# Side-chain replacements in a nanobody against an RHS Repeat protein

The target was the RHS Repeat protein from Lentisphaerae bacterium ADurb.Bin242.

Target sequence: MNWQMANPNYRKPNLGEDVSECMWTNRRAWRVTAVDADGKGATLTRYTPKYIDKAYGDESYEYDDADGNPLLDERQTMHIRYKYKSWRTDSGRKIDLAWGRRDEYRDPSF

Starting nanobody, numbered sequentially along the chain: EVQLVESGGGLVQAGGSLRLSCVASGITISRSLMAWYRQPPGNERDWVATILRDFTNYADSVKGRFTVSRDNAKNTLYLQMNSLEPEDTATYYCWDVNRDIWGQGTLVTVSS

Backbone model:
Amino acid sequence: MNWQMANPNYRKPNLGEDVSECMWTNRRAWRVTAVDADGKGATLTRYTPKYIDKAYGDESYEYDDADGNPLLDERQTMHIRYKYKSWRTDSGRKIDLAWGRRDEYRDPSF
Amino acid sequence: EVQLVESGGGLVQAGGSLRLSCVASGITISRSLMAWYRQPPGNERDWVATILRDFTNYADSVKGRFTVSRDNAKNTLYLQMNSLEPEDTATYYCWDVNRDIWGQGTLVTVSS
């Protein structure tokens, strides 16, 4: 059995890859801005997408500026590691990720 | 035409220093996620450093020896490499990660 089959939630983080943090009522978009040498960790940088008051879905946000650069806040970072068959923050909190997606969704009742 | 062009590579003795340049044309790199990668002979490309505005990150193997920086007025990315070791021998590439544009590379050879 190779390591990948024993670790089904693992995938190697790639620089510049988008990833969505999946929570019960919210999604937060992040981008991989640094990678760990062993391929089992990454630093994520938070998107601060521009909210557009549309009535519809995750297309309520603009993720890029007018020049096509992702709207990132380099001061908001999170380091993640693959451990115990899951992705986790440095505090040990399990974090649910959808790789290859930038989905920002906030409960509008706030 | 959109281009990234690296320069500054060459032969250097161990313990020496080099500064690599990556000049961008046809795009503005000041707000882009930019990276340096290196490809040792016969190996895959390895991440070296990332810069986003003033935020920087480094691979453990180069931390404390290499410094990435950017001159926005010259639309140029730099990699200052100090205390070079033979293991740093590689072709060095700059990458505009947002636009997925690579330079052609510049060869650095570190002799013992």

All structures and binding outcomes described here were computed, and none was measured.

## 1. Position 97

Changing valine 97 to threonine was predicted to weaken binding greatly. In the starting design, this CDR3 valine packed against Leu15 of the target. Threonine has a similar shape but exchanges a methyl group for a hydroxyl, which may have suited the leucine less well. The mutant could not be placed reliably on the target.

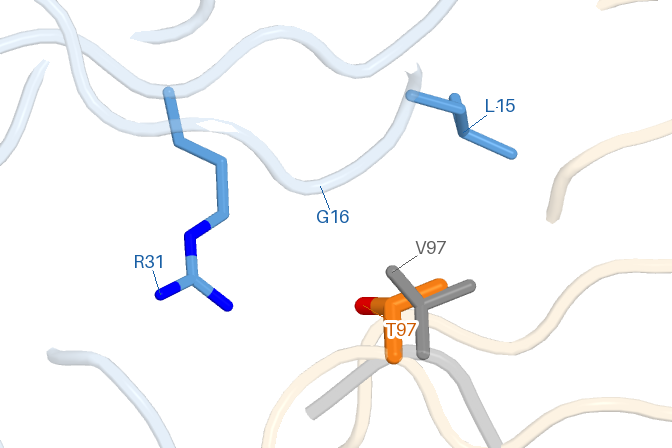
Valine 97 to threonine near target Leu15, Gly16 and Arg31, with the old side chain gray, the new one orange and target residues blue. Dashes in these pictures mark polar contacts in a single prediction; the text counts only contacts that most of the models share.

## 2. Positions 50, 52 and 95

Replacing threonine 50 with glutamine, leucine 52 with arginine and tryptophan 95 with tyrosine gave a much poorer predicted binder. In CDR2, Thr50 had hydrogen-bonded to the backbone of target Thr33, and Leu52 had rested against target Leu72 and Glu74. In CDR3, Trp95 had packed against target Leu15. No dependable binding geometry emerged, and any of the replacements could have been responsible.

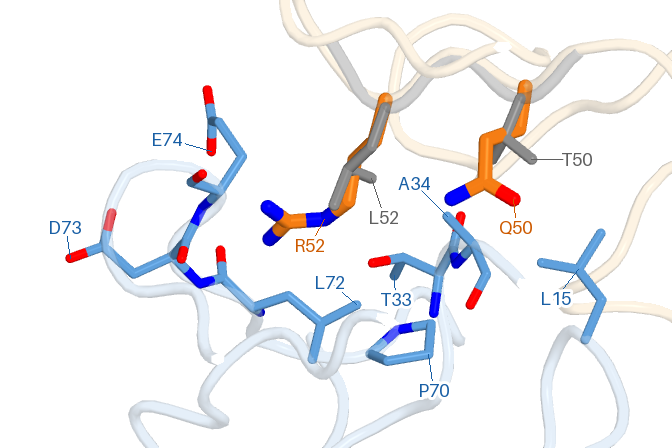
Leucine 52 to arginine and threonine 50 to glutamine, laid onto the earlier pose near target Thr33, Leu72 and Glu74.

## 3. Positions 52 and 99

With leucine 52 changed to phenylalanine and arginine 99 to lysine, the modelled interaction became far weaker. Arg99, in CDR3, had only brushed target Asp67 and Asn69, whereas Leu52 had packed against target Leu72 and Glu74. A rigid ring may have fitted that space badly, but the mutant's position was too uncertain to tell.

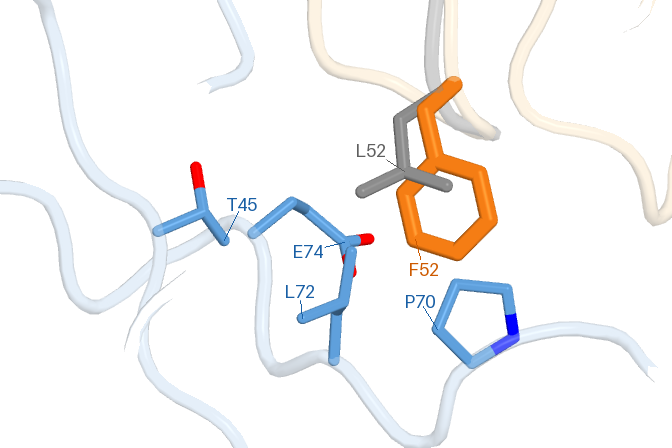
Leucine 52 to phenylalanine, with target Thr45, Pro70, Leu72 and Glu74.

## 4. Positions 31 and 99

The mutant carrying arginine 31 to lysine and arginine 99 to isoleucine was a poorer predicted binder. The nanobody's Arg31, in CDR1, had formed a salt bridge with target Asp65 and lain against Asn69. Lysine keeps the charge but lacks arginine's broad hydrogen-bonding group, while isoleucine removed a positive charge near target Asp67. Either might have mattered, and no trustworthy complex was obtained.

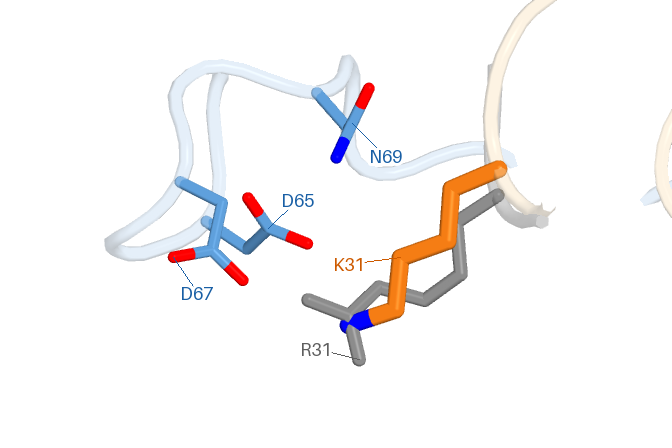
Arginine 31 to lysine, with target Asp65, Asp67 and Asn69.

## 5. Positions 53 and 54

Changing arginine 53 to lysine and aspartate 54 to serine, both in CDR2, was predicted to strengthen binding. Lys53 preserved the arginine's hydrogen bond to the backbone of target Leu72, along with its packing and salt bridge with Glu74. Ser54, like the aspartate, only grazed Glu74. These contacts did not explain the gain, although removing a negative charge beside a glutamate may have eased repulsion. This mutant became the best design so far.

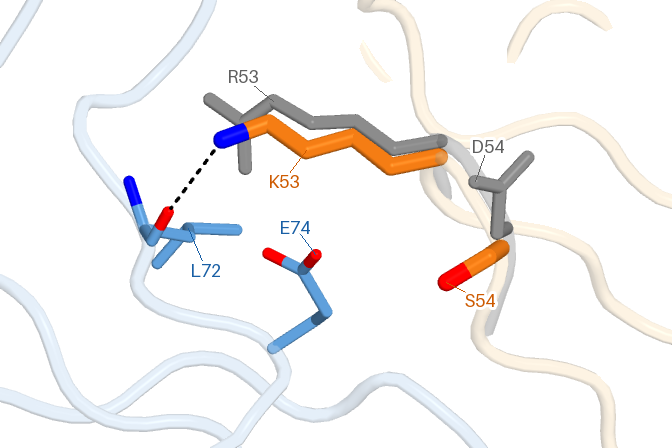
Arginine 53 to lysine and aspartate 54 to serine, with target Leu72 and Glu74.

## 6. Position 97

When valine 97 to threonine was tried on this new background, the modelled interaction got weaker. Packing against target Leu15 gave way to glancing contact with Leu15, Gly16 and Arg31. Elsewhere, the nanobody's Lys53 lost its hydrogen bond to Leu72 and its salt bridge with Glu74. New hydrogen bonds from Ser32 to target Asn69 and Ser54 to target Glu74, and packing of Trp47 on target Leu15, apparently did not compensate.

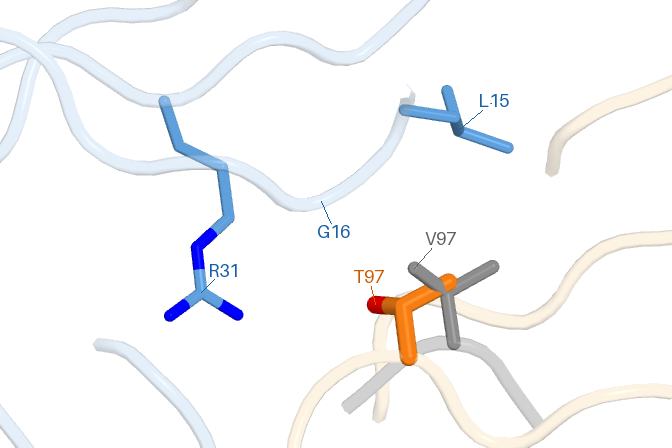
Valine 97 to threonine, with target Leu15, Gly16 and Arg31.

## 7. Positions 33 and 53

A much poorer predicted binder resulted from leucine 33 to tyrosine together with lysine 53 to asparagine. Leu33, in CDR1, had packed against target Thr33, where tyrosine may have been too bulky. Asparagine is shorter than lysine and uncharged, so it could not keep the salt bridge with target Glu74. The mutant had no well-defined placement to help separate these effects.

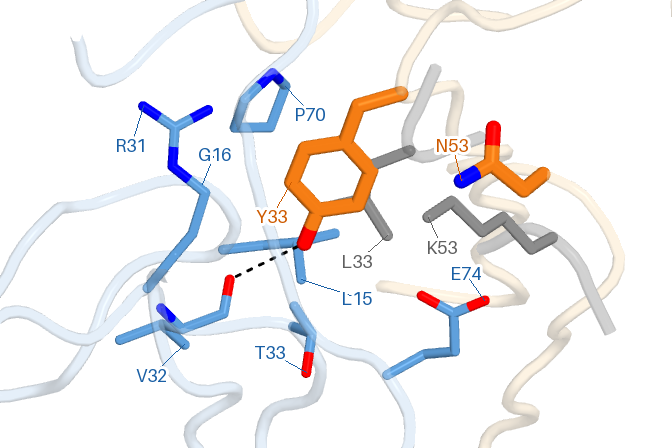
Leucine 33 to tyrosine and lysine 53 to asparagine, with target residues including Arg31, Thr33 and Glu74.

## 8. Positions 31 and 97

Replacing both arginine 31 and valine 97 with glutamate was predicted to weaken binding severely. In the best design so far, the nanobody's Arg31 formed salt bridges with target Asp65 and Asp67, so reversing its charge probably turned attraction into repulsion. Glu97 also put a charge where valine had met the nonpolar target Leu15. The resulting complex was too uncertain to interpret.

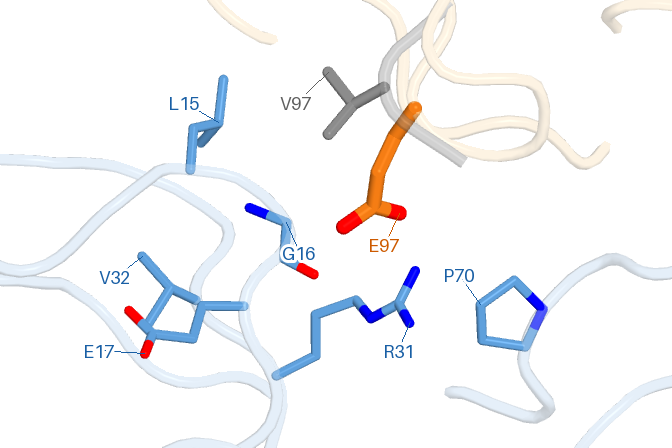
Valine 97 to glutamate, laid onto the earlier pose near target Leu15, Gly16, Glu17 and Arg31.

## 9. Positions 53, 97 and 100

The modelled interaction became much weaker with lysine 53 to arginine, valine 97 to threonine and aspartate 100 to asparagine. Arginine had already paired with target Glu74 in the starting design, while threonine again altered the side chain facing target Leu15. Asp100, in CDR3, had made no steady contact with the target. Without a reliable structure, the cause remained unresolved.

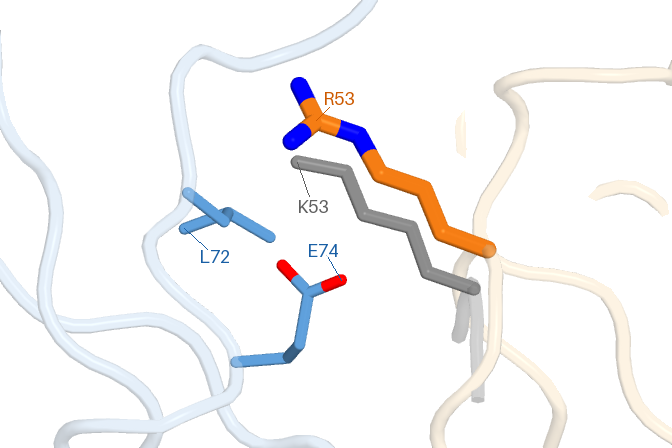
Lysine 53 to arginine, with target Leu72 and Glu74.

## 10. Position 97

Valine 97 to isoleucine produced a poorer predicted binder. The larger side chain kept its packing against target Leu15 and reached Gly16. The nanobody's Leu33 also gained contact with target Arg31, and Ser54 formed hydrogen bonds with target Glu74. However, Thr50 and Lys53 lost their hydrogen bonds to the target backbone at Thr33 and Leu72, and Trp47 left target Val35. The extra bulk may have shifted the nanobody, improving local packing at the expense of contacts farther away.

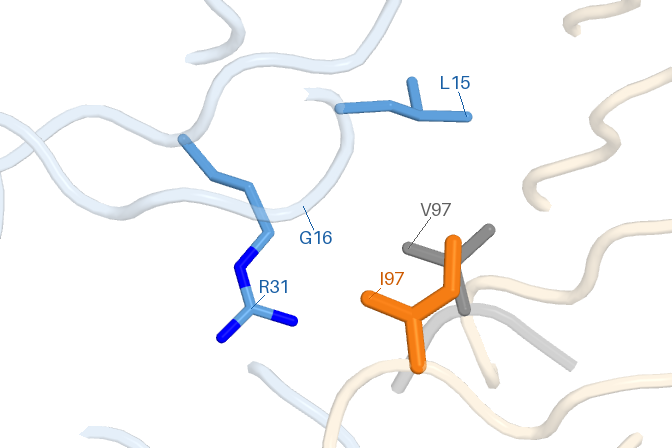
Valine 97 to isoleucine, with target Leu15, Gly16 and Arg31.

## 11. Positions 53 and 99

Changing lysine 53 to asparagine and arginine 99 to glycine was predicted to weaken binding sharply, and left the nanobody without a convincing placement. Both replacements removed positive charges near acidic target residues, Glu74 and Asp67 respectively. Glycine may also have loosened CDR3. Asparagine 53 had again accompanied a large loss, but had not been tested alone.

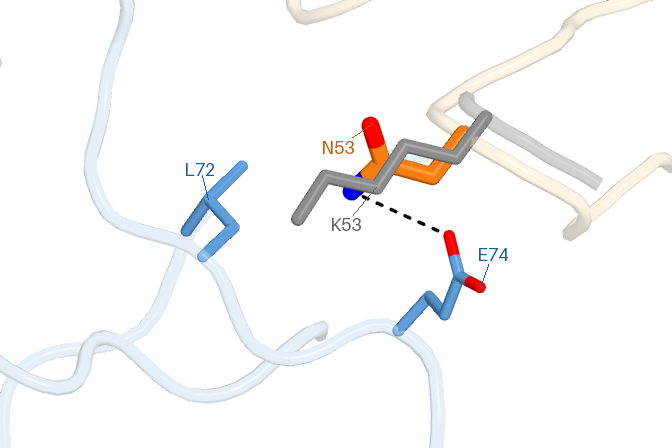
Lysine 53 to asparagine, with target Leu72 and Glu74.

## 12. Positions 53, 55 and 97

The combination of lysine 53 to arginine, phenylalanine 55 to leucine and valine 97 to threonine was a better predicted binder. Arg53 kept the lysine's contacts with target Leu72 and Glu74, and Leu55, in CDR2, packed against target Glu74 and Thr77 as phenylalanine had. Thr97 only skimmed target Leu15 and Gly16. The nanobody's Thr50 gained packing against Leu15, while its Asn98 lost a hydrogen bond to target Arg31.

These contacts offered no clear reason for the gain. Mutant 9 had shared Arg53 and Thr97 but differed at positions 55 and 100, suggesting that the effect of threonine depended on the surrounding sequence. All three replacements were carried forward in the best design so far.

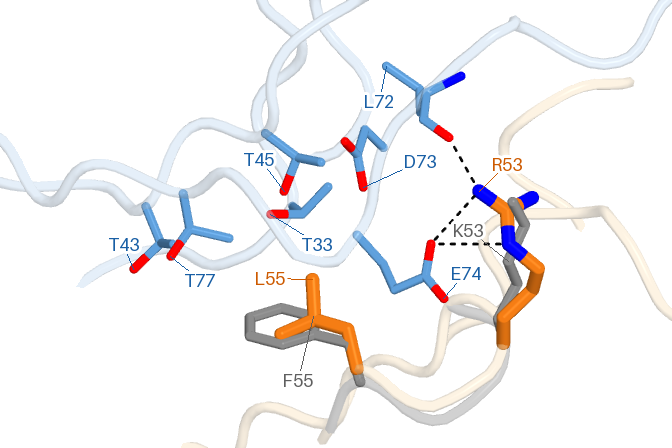
Phenylalanine 55 to leucine and lysine 53 to arginine, with target residues including Leu72, Glu74 and Thr77.

## 13. Position 32

With serine 32 changed to alanine, the modelled interaction got much stronger. Both side chains made only slight contact with target Asn69, so the benefit appeared to be indirect. The neighboring CDR1 residue, Arg31, gained a salt bridge with target Asp67. The nanobody's Asn98 recovered its hydrogen bond to target Arg31, and Trp47 packed against target Leu15 as Thr50 lost that contact. Removing the hydroxyl may have let CDR1 settle more favorably against the acidic loop. This mutant became the best design so far.

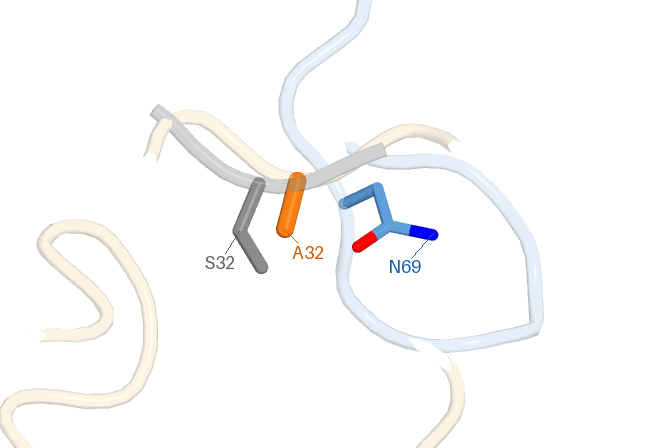
Serine 32 to alanine, with target Asn69.

## 14. Positions 95, 97 and 98

Tryptophan 95 to valine, threonine 97 to serine and asparagine 98 to leucine together gave a far poorer predicted binder. Asn98, in CDR3, had hydrogen-bonded to target Arg31, Asp64 and the backbone of Gly68 while packing against Pro70. A leucine side chain cannot make hydrogen bonds. Valine also offered target Leu15 much less surface than tryptophan, whereas Thr97 had had little contact to lose. No reliable complex remained to show which loss mattered most.

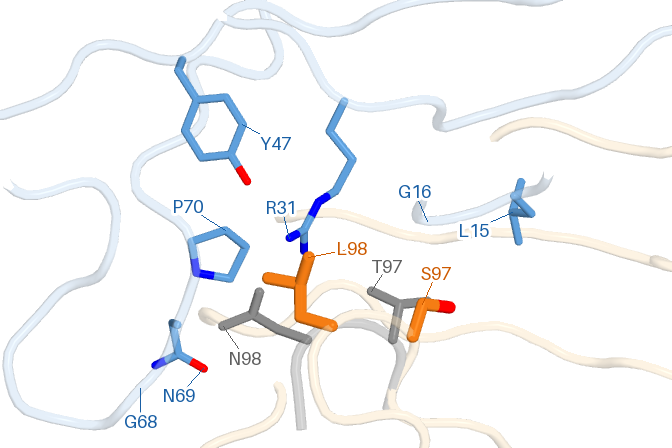
Asparagine 98 to leucine and threonine 97 to serine, laid onto the earlier pose near target Gly16, Arg31, Gly68 and Pro70.

## 15. Positions 54 and 95

Replacing serine 54 and tryptophan 95 with tyrosines was predicted to weaken binding considerably. Tyr54 merely brushed target Glu74, as serine had, but Tyr95 failed to keep the tryptophan's packing against target Leu15. The nanobody's Arg31 also lost its salt bridge with target Asp67, and Asn98 lost its hydrogen bond to target Asp64. The smaller ring at 95 was a plausible cause, though it was not isolated.

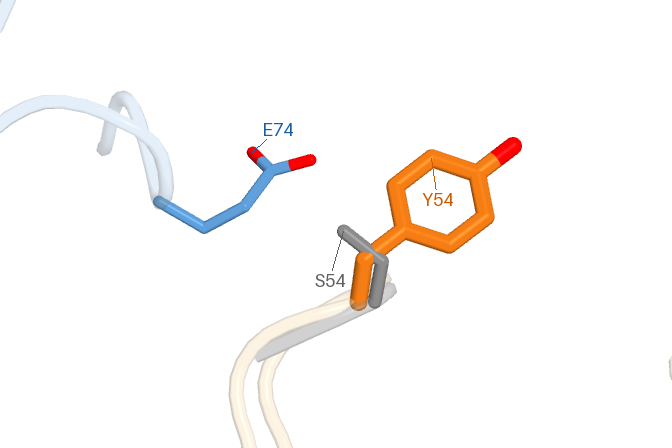
Serine 54 to tyrosine, with target Glu74.

## 16. Positions 55 and 97

Predicted binding was essentially unchanged by leucine 55 to tyrosine with threonine 97 to isoleucine. Tyr55 kept the packing against target Glu74 and Thr77, added packing and a hydrogen bond with Thr33, and formed a backbone hydrogen bond with Glu74. Ile97 packed against target Gly16, Leu33 reached target Pro70, and Ser54 hydrogen-bonded to Glu74. Arg53, however, lost its packing and salt bridge with that glutamate. Gains and losses seemed to cancel, and the replacements were not kept.

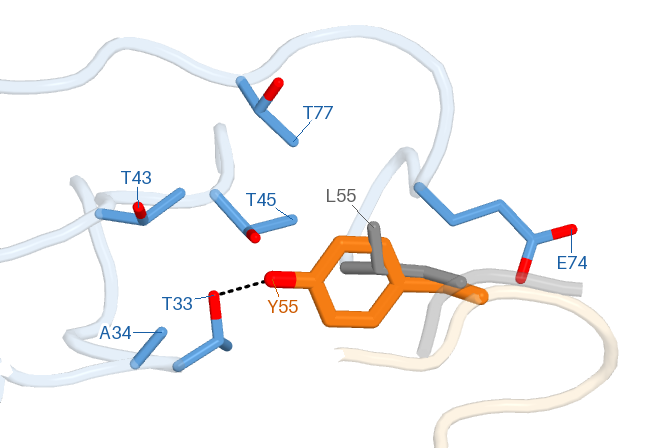
Leucine 55 to tyrosine, with target residues including Thr33, Glu74 and Thr77.

## What the predictions favored

The best design overall was mutant 13, a far better predicted binder than the starting nanobody, with a confidently modelled interface. It differed from the start by serine 32 to alanine, aspartate 54 to serine, phenylalanine 55 to leucine and valine 97 to threonine.

Final sequence: EVQLVESGGGLVQAGGSLRLSCVASGITISRALMAWYRQPPGNERDWVATILRSLTNYADSVKGRFTVSRDNAKNTLYLQMNSLEPEDTATYYCWDTNRDIWGQGTLVTVSS

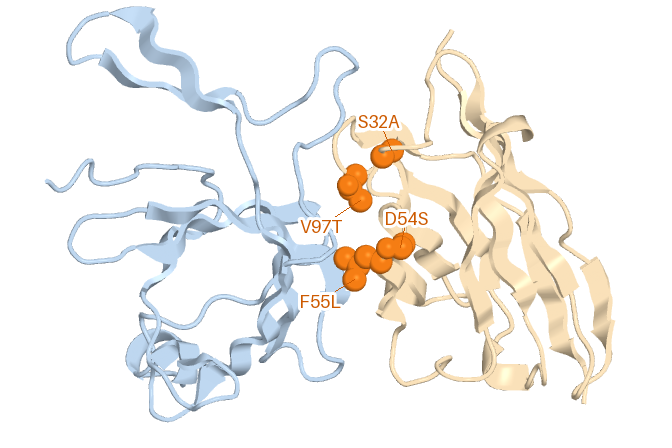
The final complex, with the target pale blue, the nanobody pale orange and side chains that differ from the start as orange spheres.

The predictions favored positive side chains facing the target's acidic loop residues: arginine at nanobody position 31 for Asp65 and Asp67, and arginine or lysine at 53 for Glu74. In the final design, Arg99 hydrogen-bonded to target Asn69 and the Asp67 backbone, while Asn98 linked target Arg31, Asp64 and Gly68. Alanine at 32 gave the only gain traceable to a single replacement, and small, uncharged serine at 54 appeared to suit the neighborhood of Glu74.

Nonpolar packing completed the modelled interface. The nanobody's Trp95 and framework residues Tyr37 and Trp47 gathered around target Leu15, with Trp47 also covering Ala34 and Val35. Leu33 and Thr50 met target Thr33, Leu52 lay against target Leu72 and Glu74, and Leu55 against target Glu74 and Thr77. Position 55 also accepted aromatic rings, while the preference at 97 depended on the rest of the sequence.

The predictions argued against removing positive charge at 31, 53 or 99, enlarging the leucines at 33 or 52, shrinking Trp95, or making position 98 nonpolar, although all of these were tested only in combinations. Extra contacts brought no predicted benefit when they came at the cost of the bonds between position 53 and target Leu72 or Glu74.